User: The target is a DUF4878 domain-containing protein from Gemmatimonadaceae.

Target sequence: MRGHAWPSRVRGTVAAMAVVVLSACAKQVVSSGTTLPGASPVPSVTTDDPSTFGSATGKGAIEGFLKAVNAQDLQGMSALWGNAKGLARDQFKREELEKRLIVMQCLIQHDKAVFPEDRPRLVTGGRQEFLIELTKQGASARTSITTVQGPGGRWLVEDVDVAKLRDFCR

Starting nanobody, numbered sequentially along its chain: QVQLQESGGGLVQAGGSLRLSCAASGSISSISAMGWYRQAPGKQREFVAISFGTRTETAGSVKGRFTISRDNAKNTVYLQMNSLEPEDTAVYYCNVMHRARGYWGQGTQVTVSA

Structure prediction before any mutation:
Amino acid sequence: MRGHAWPSRVRGTVAAMAVVVLSACAKQVVSSGTTLPGASPVPSVTTDDPSTFGSATGKGAIEGFLKAVNAQDLQGMSALWGNAKGLARDQFKREELEKRLIVMQCLIQHDKAVFPEDRPRLVTGGRQEFLIELTKQGASARTSITTVQGPGGRWLVEDVDVAKLRDFCR
Amino acid sequence: QVQLQESGGGLVQAGGSLRLSCAASGSISSISAMGWYRQAPGKQREFVAISFGTRTETAGSVKGRFTISRDNAKNTVYLQMNSLEPEDTAVYYCNVMHRARGYWGQGTQVTVSA
């Protein structure tokens, strides 16, 4: 006769409540300038927090923007892109903004960027236009990038001439 | 100042085809992207397709049925719409990005009857 033994297991049911832990990393960021996802607060410039958006200089806005482009950092790009009224991310619907960021990231990605001239061209409305030479995969193109001061005197990238950059976006 | 002229809309039976066109003109030197959005009655405007650089992207709901193409010499974007369904009924809007700015056409009606 065939004997069989069934292993009995005691089911310890530990009802661990899945606590959605809003963890310590959500607790403390900045006491006076908390940034929420999907919203871009306009920081108070009286707090001396220059990294929240924009740059202290037009050239610095471009350098930061180009760095974010190559990092595929759309959020970082959106912190440096706008007009005299403020950030583009506060002025456009999210889907339209996202498509524009994707398009710009693709067209402006590069291996090397140089400023062939030391000074920008001064344009109407307090704008600075910089000539930039971008190189990608052995092809070089000269383009221009226009910057403007937004709220708090922070410089933003306003416009990019992409006429010679189509082949950078494959 | 960018001006857009859309054409090619109309009434078609389910399973049919249409080709939309949008030509950009005016002070255009630096077109970043050209694409299509649509708005059905009582719905929000939604993305359909976009062409930028040498790439295209198409919304999942129409992928395989709709094809975007672009003639850079004419600054014209096309939307070939095949295997049309009643749910494709909408006003179709051309969207052109020139430098960092966006421009919208007035829209063309596409109606797909069962």

Expert: All structures and effects on binding here come from computation, not experiment.

User: What happens with I31→P, T54→I and R99→E together?

Expert: Predicted affinity is far lower, and no reliable pose emerges. In the starting design, binder R99 forms salt bridges with target D159 and D161, T54 hydrogen-bonds to the target's C169 backbone, and I31 grazes target V162. No single substitution can be blamed, and the start remains the running best.

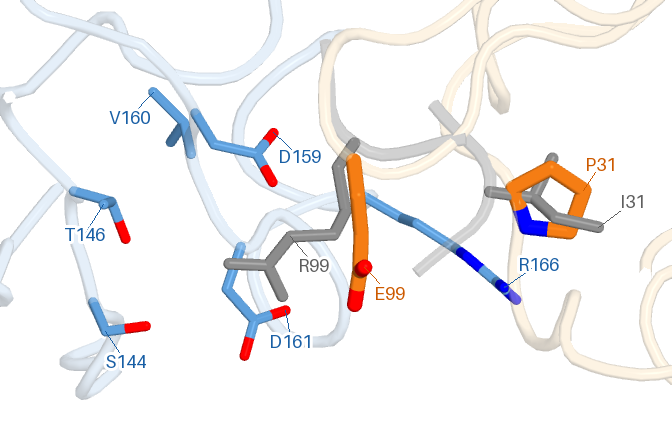
R99→E and I31→P overlaid on the earlier pose near target D159, D161 and R166, with old side chains gray, new ones orange and target residues blue. These views use one predicted model apiece and draw its polar contacts as dashes; only those that persist from model to model count as bonds in the text.

User: And F52→I alone?

Expert: It is predicted to be strongly deleterious, leaving no dependable pose. F52, in CDR2, lies against target I102, V103, C106 and C169. Isoleucine is also hydrophobic, but probably cannot cover this patch as the broad ring does.

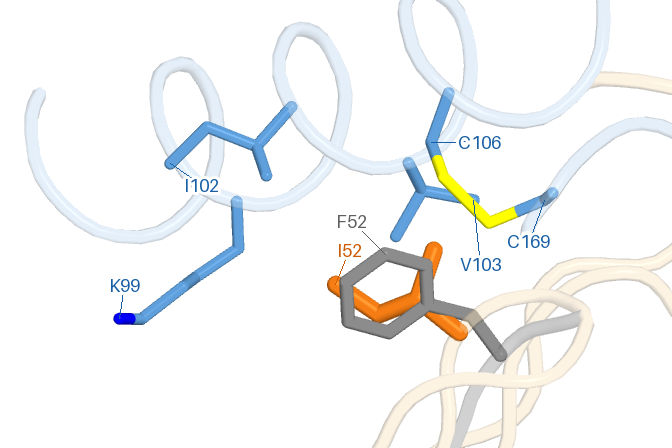
F52→I overlaid on the earlier pose beside target I102, V103, C106 and C169.

User: What does S29→T do?

Expert: Predicted affinity is higher, making this the running best. Either side chain at this CDR1 position only brushes target A163. Neighboring binder S30 gains packing against target V162 and loses a hydrogen bond to the A163 backbone, which does not clearly explain the gain.

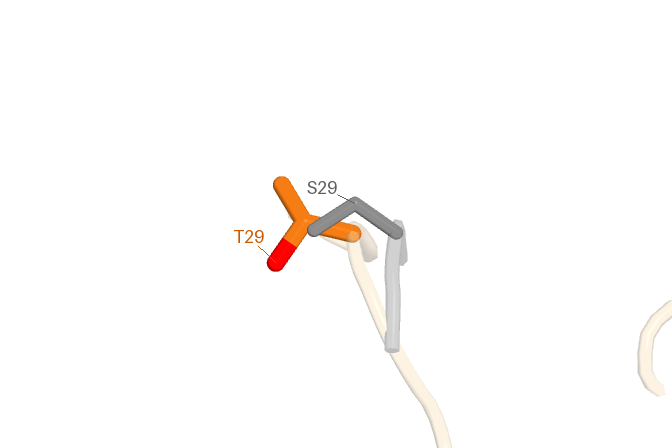
S29→T, with no target residue near enough to draw.

User: How does a candidate with G53→E, A100→W and G102→Q fare?

Expert: The combination is predicted to be highly deleterious, with no trustworthy pose. Binder A100 sits against target W81 and D159, while both glycines make only faint contact. All the replacements are larger, so crowding is plausible, but their effects cannot be separated.

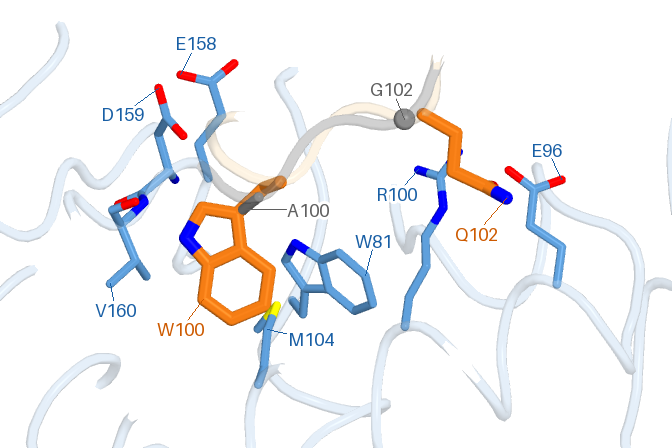
A100→W and G102→Q overlaid on the earlier pose near target W81, R100 and D159.

User: What about I31→V, G53→N and R99→K?

Expert: Predicted affinity is much lower, and the pose is again uncertain. Lysine keeps the positive charge facing target D159 and D161, valine trims a marginal contact, and asparagine replaces a flexible glycine near target R166. Which matters is unresolved, and none is kept.

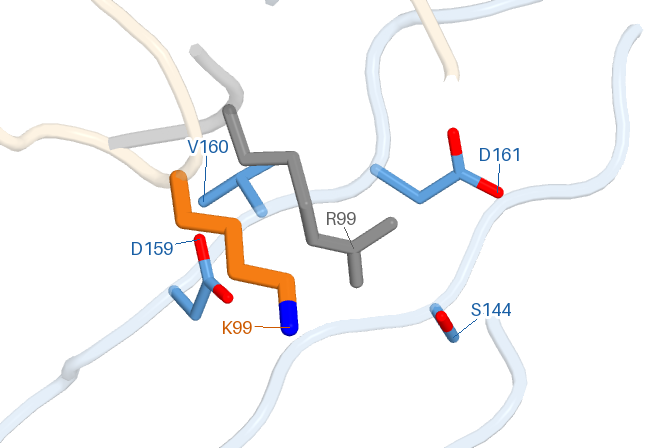
R99→K overlaid on the earlier pose near target D159, V160 and D161.

User: How about G102→W by itself?

Expert: This is predicted to be deleterious, so the glycine stays. Where glycine hardly reaches target R100, tryptophan in CDR3 packs against target W81, R100 and V103. However, binder S30 loses its hold on target D161 and V162, suggesting that the bulk shifts the nanobody at CDR1's expense.

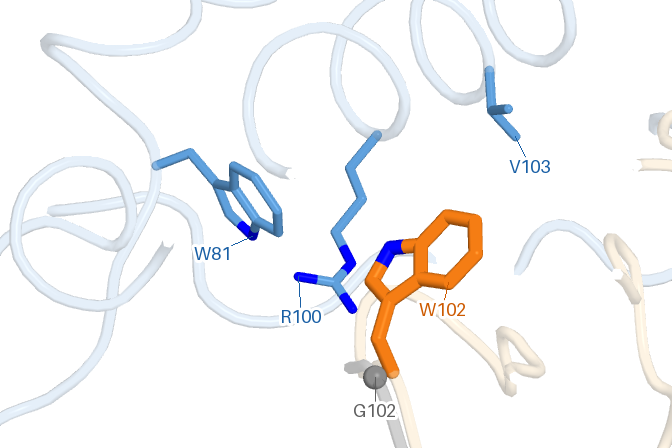
G102→W beside target W81, R100 and V103.

User: What comes of S32→A, N95→H and R101→Q?

Expert: Together they are predicted to be beneficial, and all enter the running best. Binder H95 hydrogen-bonds to target E96 and packs against E96 and R100, whereas asparagine only skims E96. Binder Q101 replaces arginine's faint contacts with a hydrogen bond to the target's E158 backbone. Position 32 remains peripheral. The new polar contacts may help, but no substitution earns individual credit.

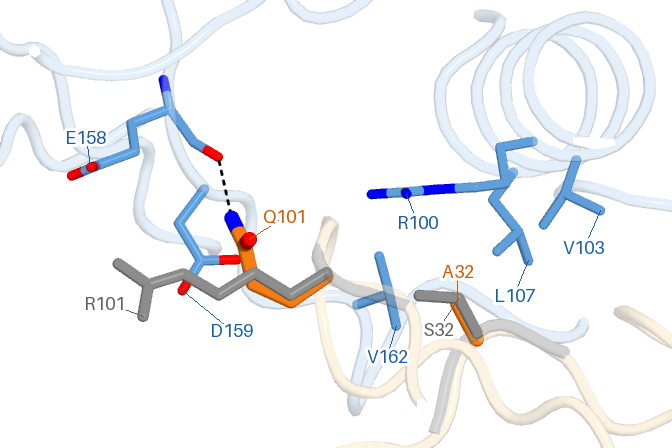
S32→A and R101→Q near target V103, L107, E158 and D159.

User: And A100→I?

Expert: Predicted affinity is higher, and this becomes the running best. The CDR3 isoleucine keeps alanine's packing against target W81, M104 and D159 and extends it to E158 and V160, although a backbone hydrogen bond to D159 disappears. It probably fills the partly hydrophobic space between the target's helix and strand more completely.

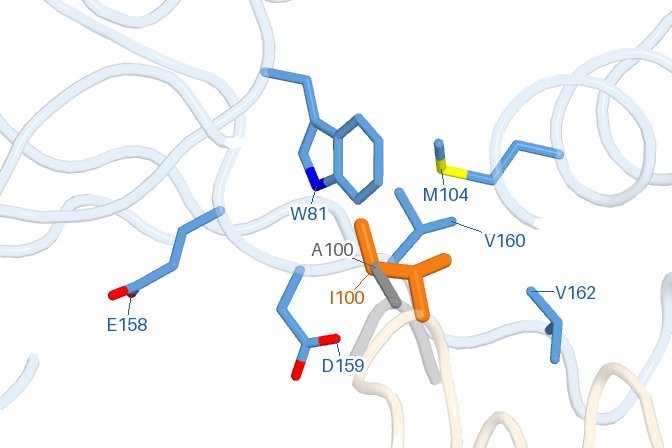
A100→I among target W81, M104, E158, D159 and V160.

User: What is the effect of G53→Y?

Expert: It is predicted to be neutral, so it is not adopted. The CDR2 glycine's backbone hydrogen bond to target R166 gives way to tyrosine packing against R166, D167, C169 and R170. Binder T54 loses its backbone pairing with C169, so gains and losses may cancel.

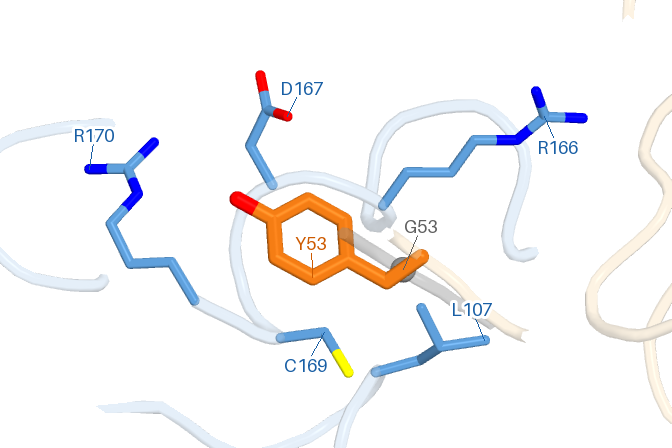
G53→Y beside target R166, D167, C169 and R170.

User: What about S30→P?

Expert: Predicted affinity is essentially unchanged. Proline gives up serine's hydrogen bond to target D161 but still rests against V162 and A163, so that bond appears dispensable. Serine stays.

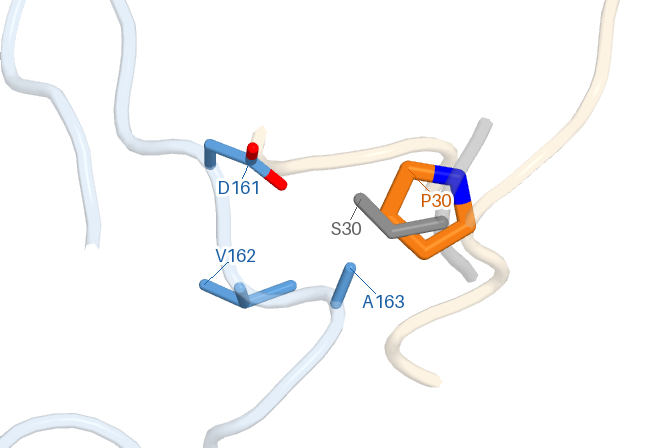
S30→P near target D161, V162 and A163.

User: How does I50→R fare?

Expert: This candidate is predicted to be neutral and is set aside. The CDR2 isoleucine scarcely meets target K99 and V103. Arginine packs against K99 and hydrogen-bonds to its backbone, but bringing positive charges together may offset that gain.

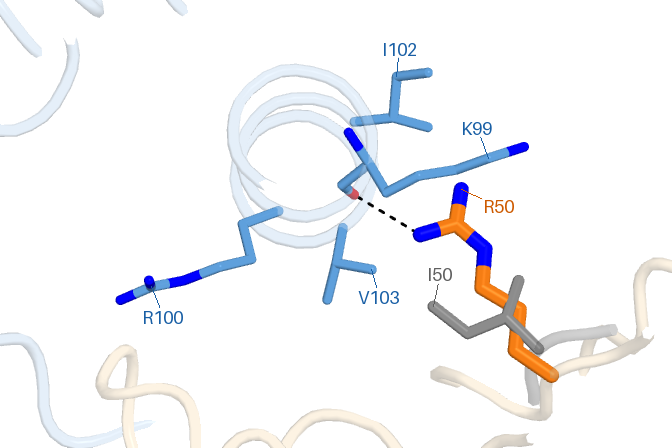
I50→R near target K99, I102 and V103.

User: And S30→Y?

Expert: Predicted affinity stays about level, so the running best stands. Tyrosine retains packing against target V162 and A163 and reaches R166, but loses the hydrogen bond to D161. Binder G53 and T54 also lose backbone bonds, perhaps cancelling the added contact.

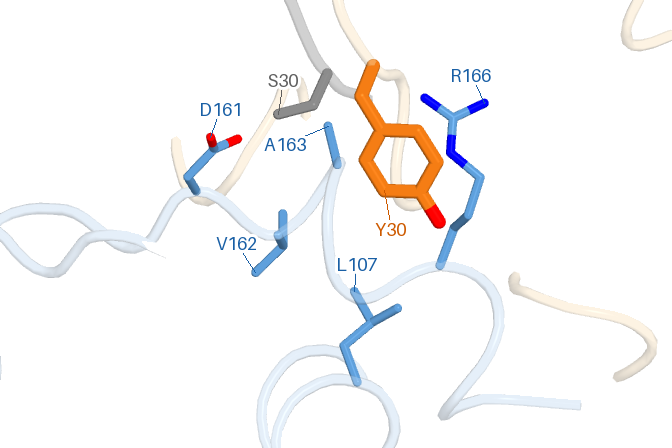
S30→Y near target D161, V162, A163 and R166.

User: What does S30→R do?

Expert: It is predicted to be neutral and is not kept. Arginine packs against target A163 and the like-charged R166, giving up serine's contacts with D161 and V162. This CDR1 position seems to accept very different side chains.

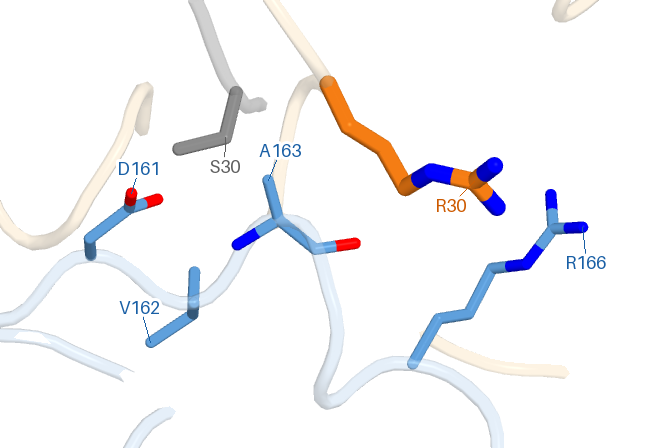
S30→R near target D161, A163 and R166.

User: What happens with T54→D?

Expert: Predicted affinity is about the same, so threonine remains. Aspartate loses threonine's side-chain hydrogen bond to target C169 and packs against R170. The backbone pairing with C169 persists, and it requires no particular side chain.

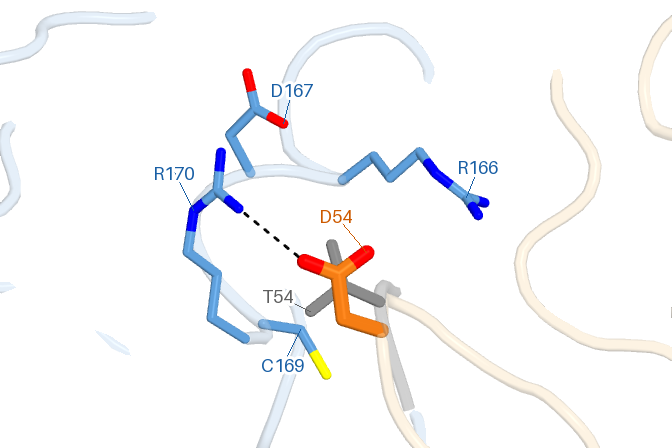
T54→D beside target C169 and R170.

User: And R99→D?

Expert: The charge reversal is predicted to be neutral and is not carried forward. The salt bridges to target D159 and D161 become like-charge contacts, though aspartate still packs against V160 and gains a hydrogen bond to the V162 backbone. The salt bridges seem to contribute little overall here, which cautions against blaming R99→E for the earlier combined result.

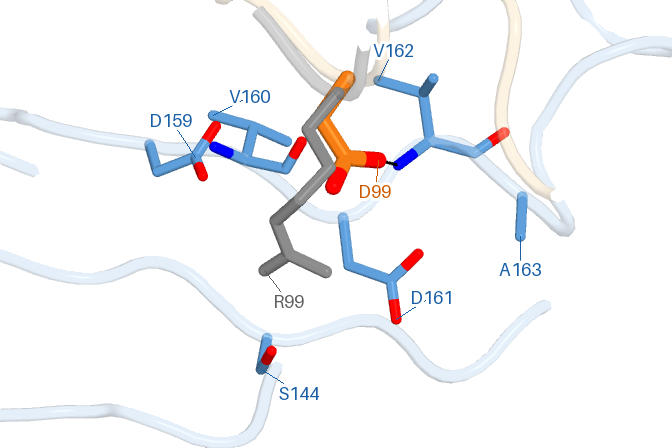
R99→D near target D159, V160, D161 and V162.

User: How about I100→L?

Expert: Predicted affinity is far lower, so isoleucine stays. Leucine still meets target W81, M104, D159 and V160, but loses packing against E158 and the backbone hydrogen bond to target R100. Binder H95 also loses packing against target E96. Leucine branches farther from the backbone, and that shape may seat CDR3 less well than either isoleucine or the small alanine.

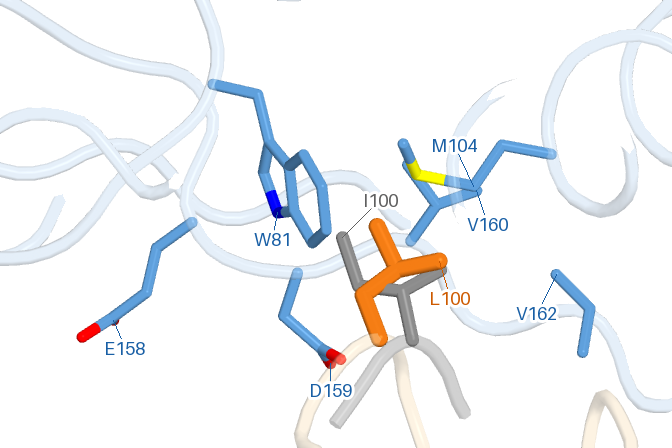
I100→L among target W81, M104, E158, D159 and V160.

User: What about R99→K alone?

Expert: It is predicted to be neutral, and arginine is retained. Lysine packs only against target D159 and forms neither salt bridge. As with aspartate, this suggests those bridges are optional in the running best.

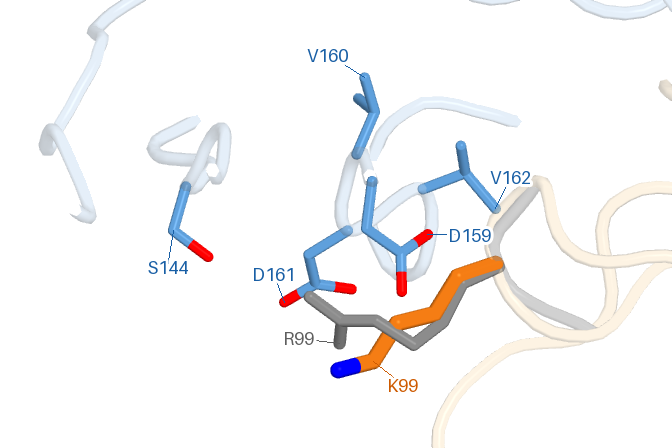
R99→K near target D159, V160 and D161.

User: And T54→S?

Expert: Predicted affinity hardly moves, leaving the running best unchanged. Like aspartate, serine keeps the backbone pairing with target C169, loses the side-chain bond and packs against R170. Threonine itself appears unnecessary.

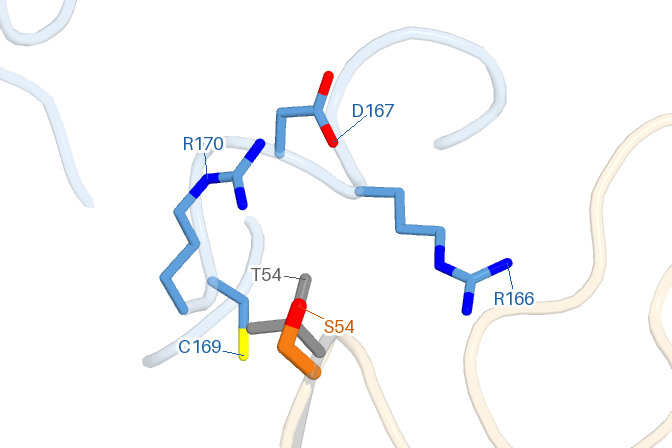
T54→S beside target C169 and R170.

User: Which design is best overall, and what does this target want?

Expert: The best carries S29→T, S32→A, N95→H, A100→I and R101→Q. Its modelled interface is confident, and its predicted affinity is far higher than the start's.

Final sequence: QVQLQESGGGLVQAGGSLRLSCAASGSITSIAAMGWYRQAPGKQREFVAISFGTRTETAGSVKGRFTISRDNAKNTVYLQMNSLEPEDTAVYYCHVMHRIQGYWGQGTQVTVSA

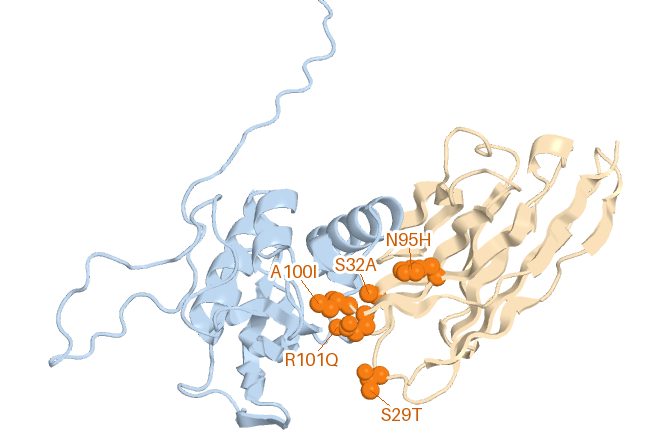
The final complex, with the target pale blue, the binder pale orange and side chains that differ from the start as orange spheres.

The predictions favor closely fitted hydrophobic side chains at two binder positions: phenylalanine at 52, against target I102, V103, C106 and C169, and isoleucine at 100, against target W81, M104 and E158 to V160. Binder A33 and M97 also cover target V103, though neither is varied.

Around this core, the predictions favor hydrogen bonds from binder H95 to target E96 and from Q101 to the target's E158 backbone, supported only as a group with A32. Threonine is preferred to serine at binder 29, for unclear reasons. Binder positions 30, 50, 53, 54 and 99 accept the single substitutions tried without predicted gain, even when hydrogen bonds or salt bridges are lost.

The substitutions to avoid are isoleucine at binder 52, leucine at 100 and tryptophan at 102, along with the combinations that leave no reliable pose. In these predictions, shape at the core matters more than added contact or charge pairing around it.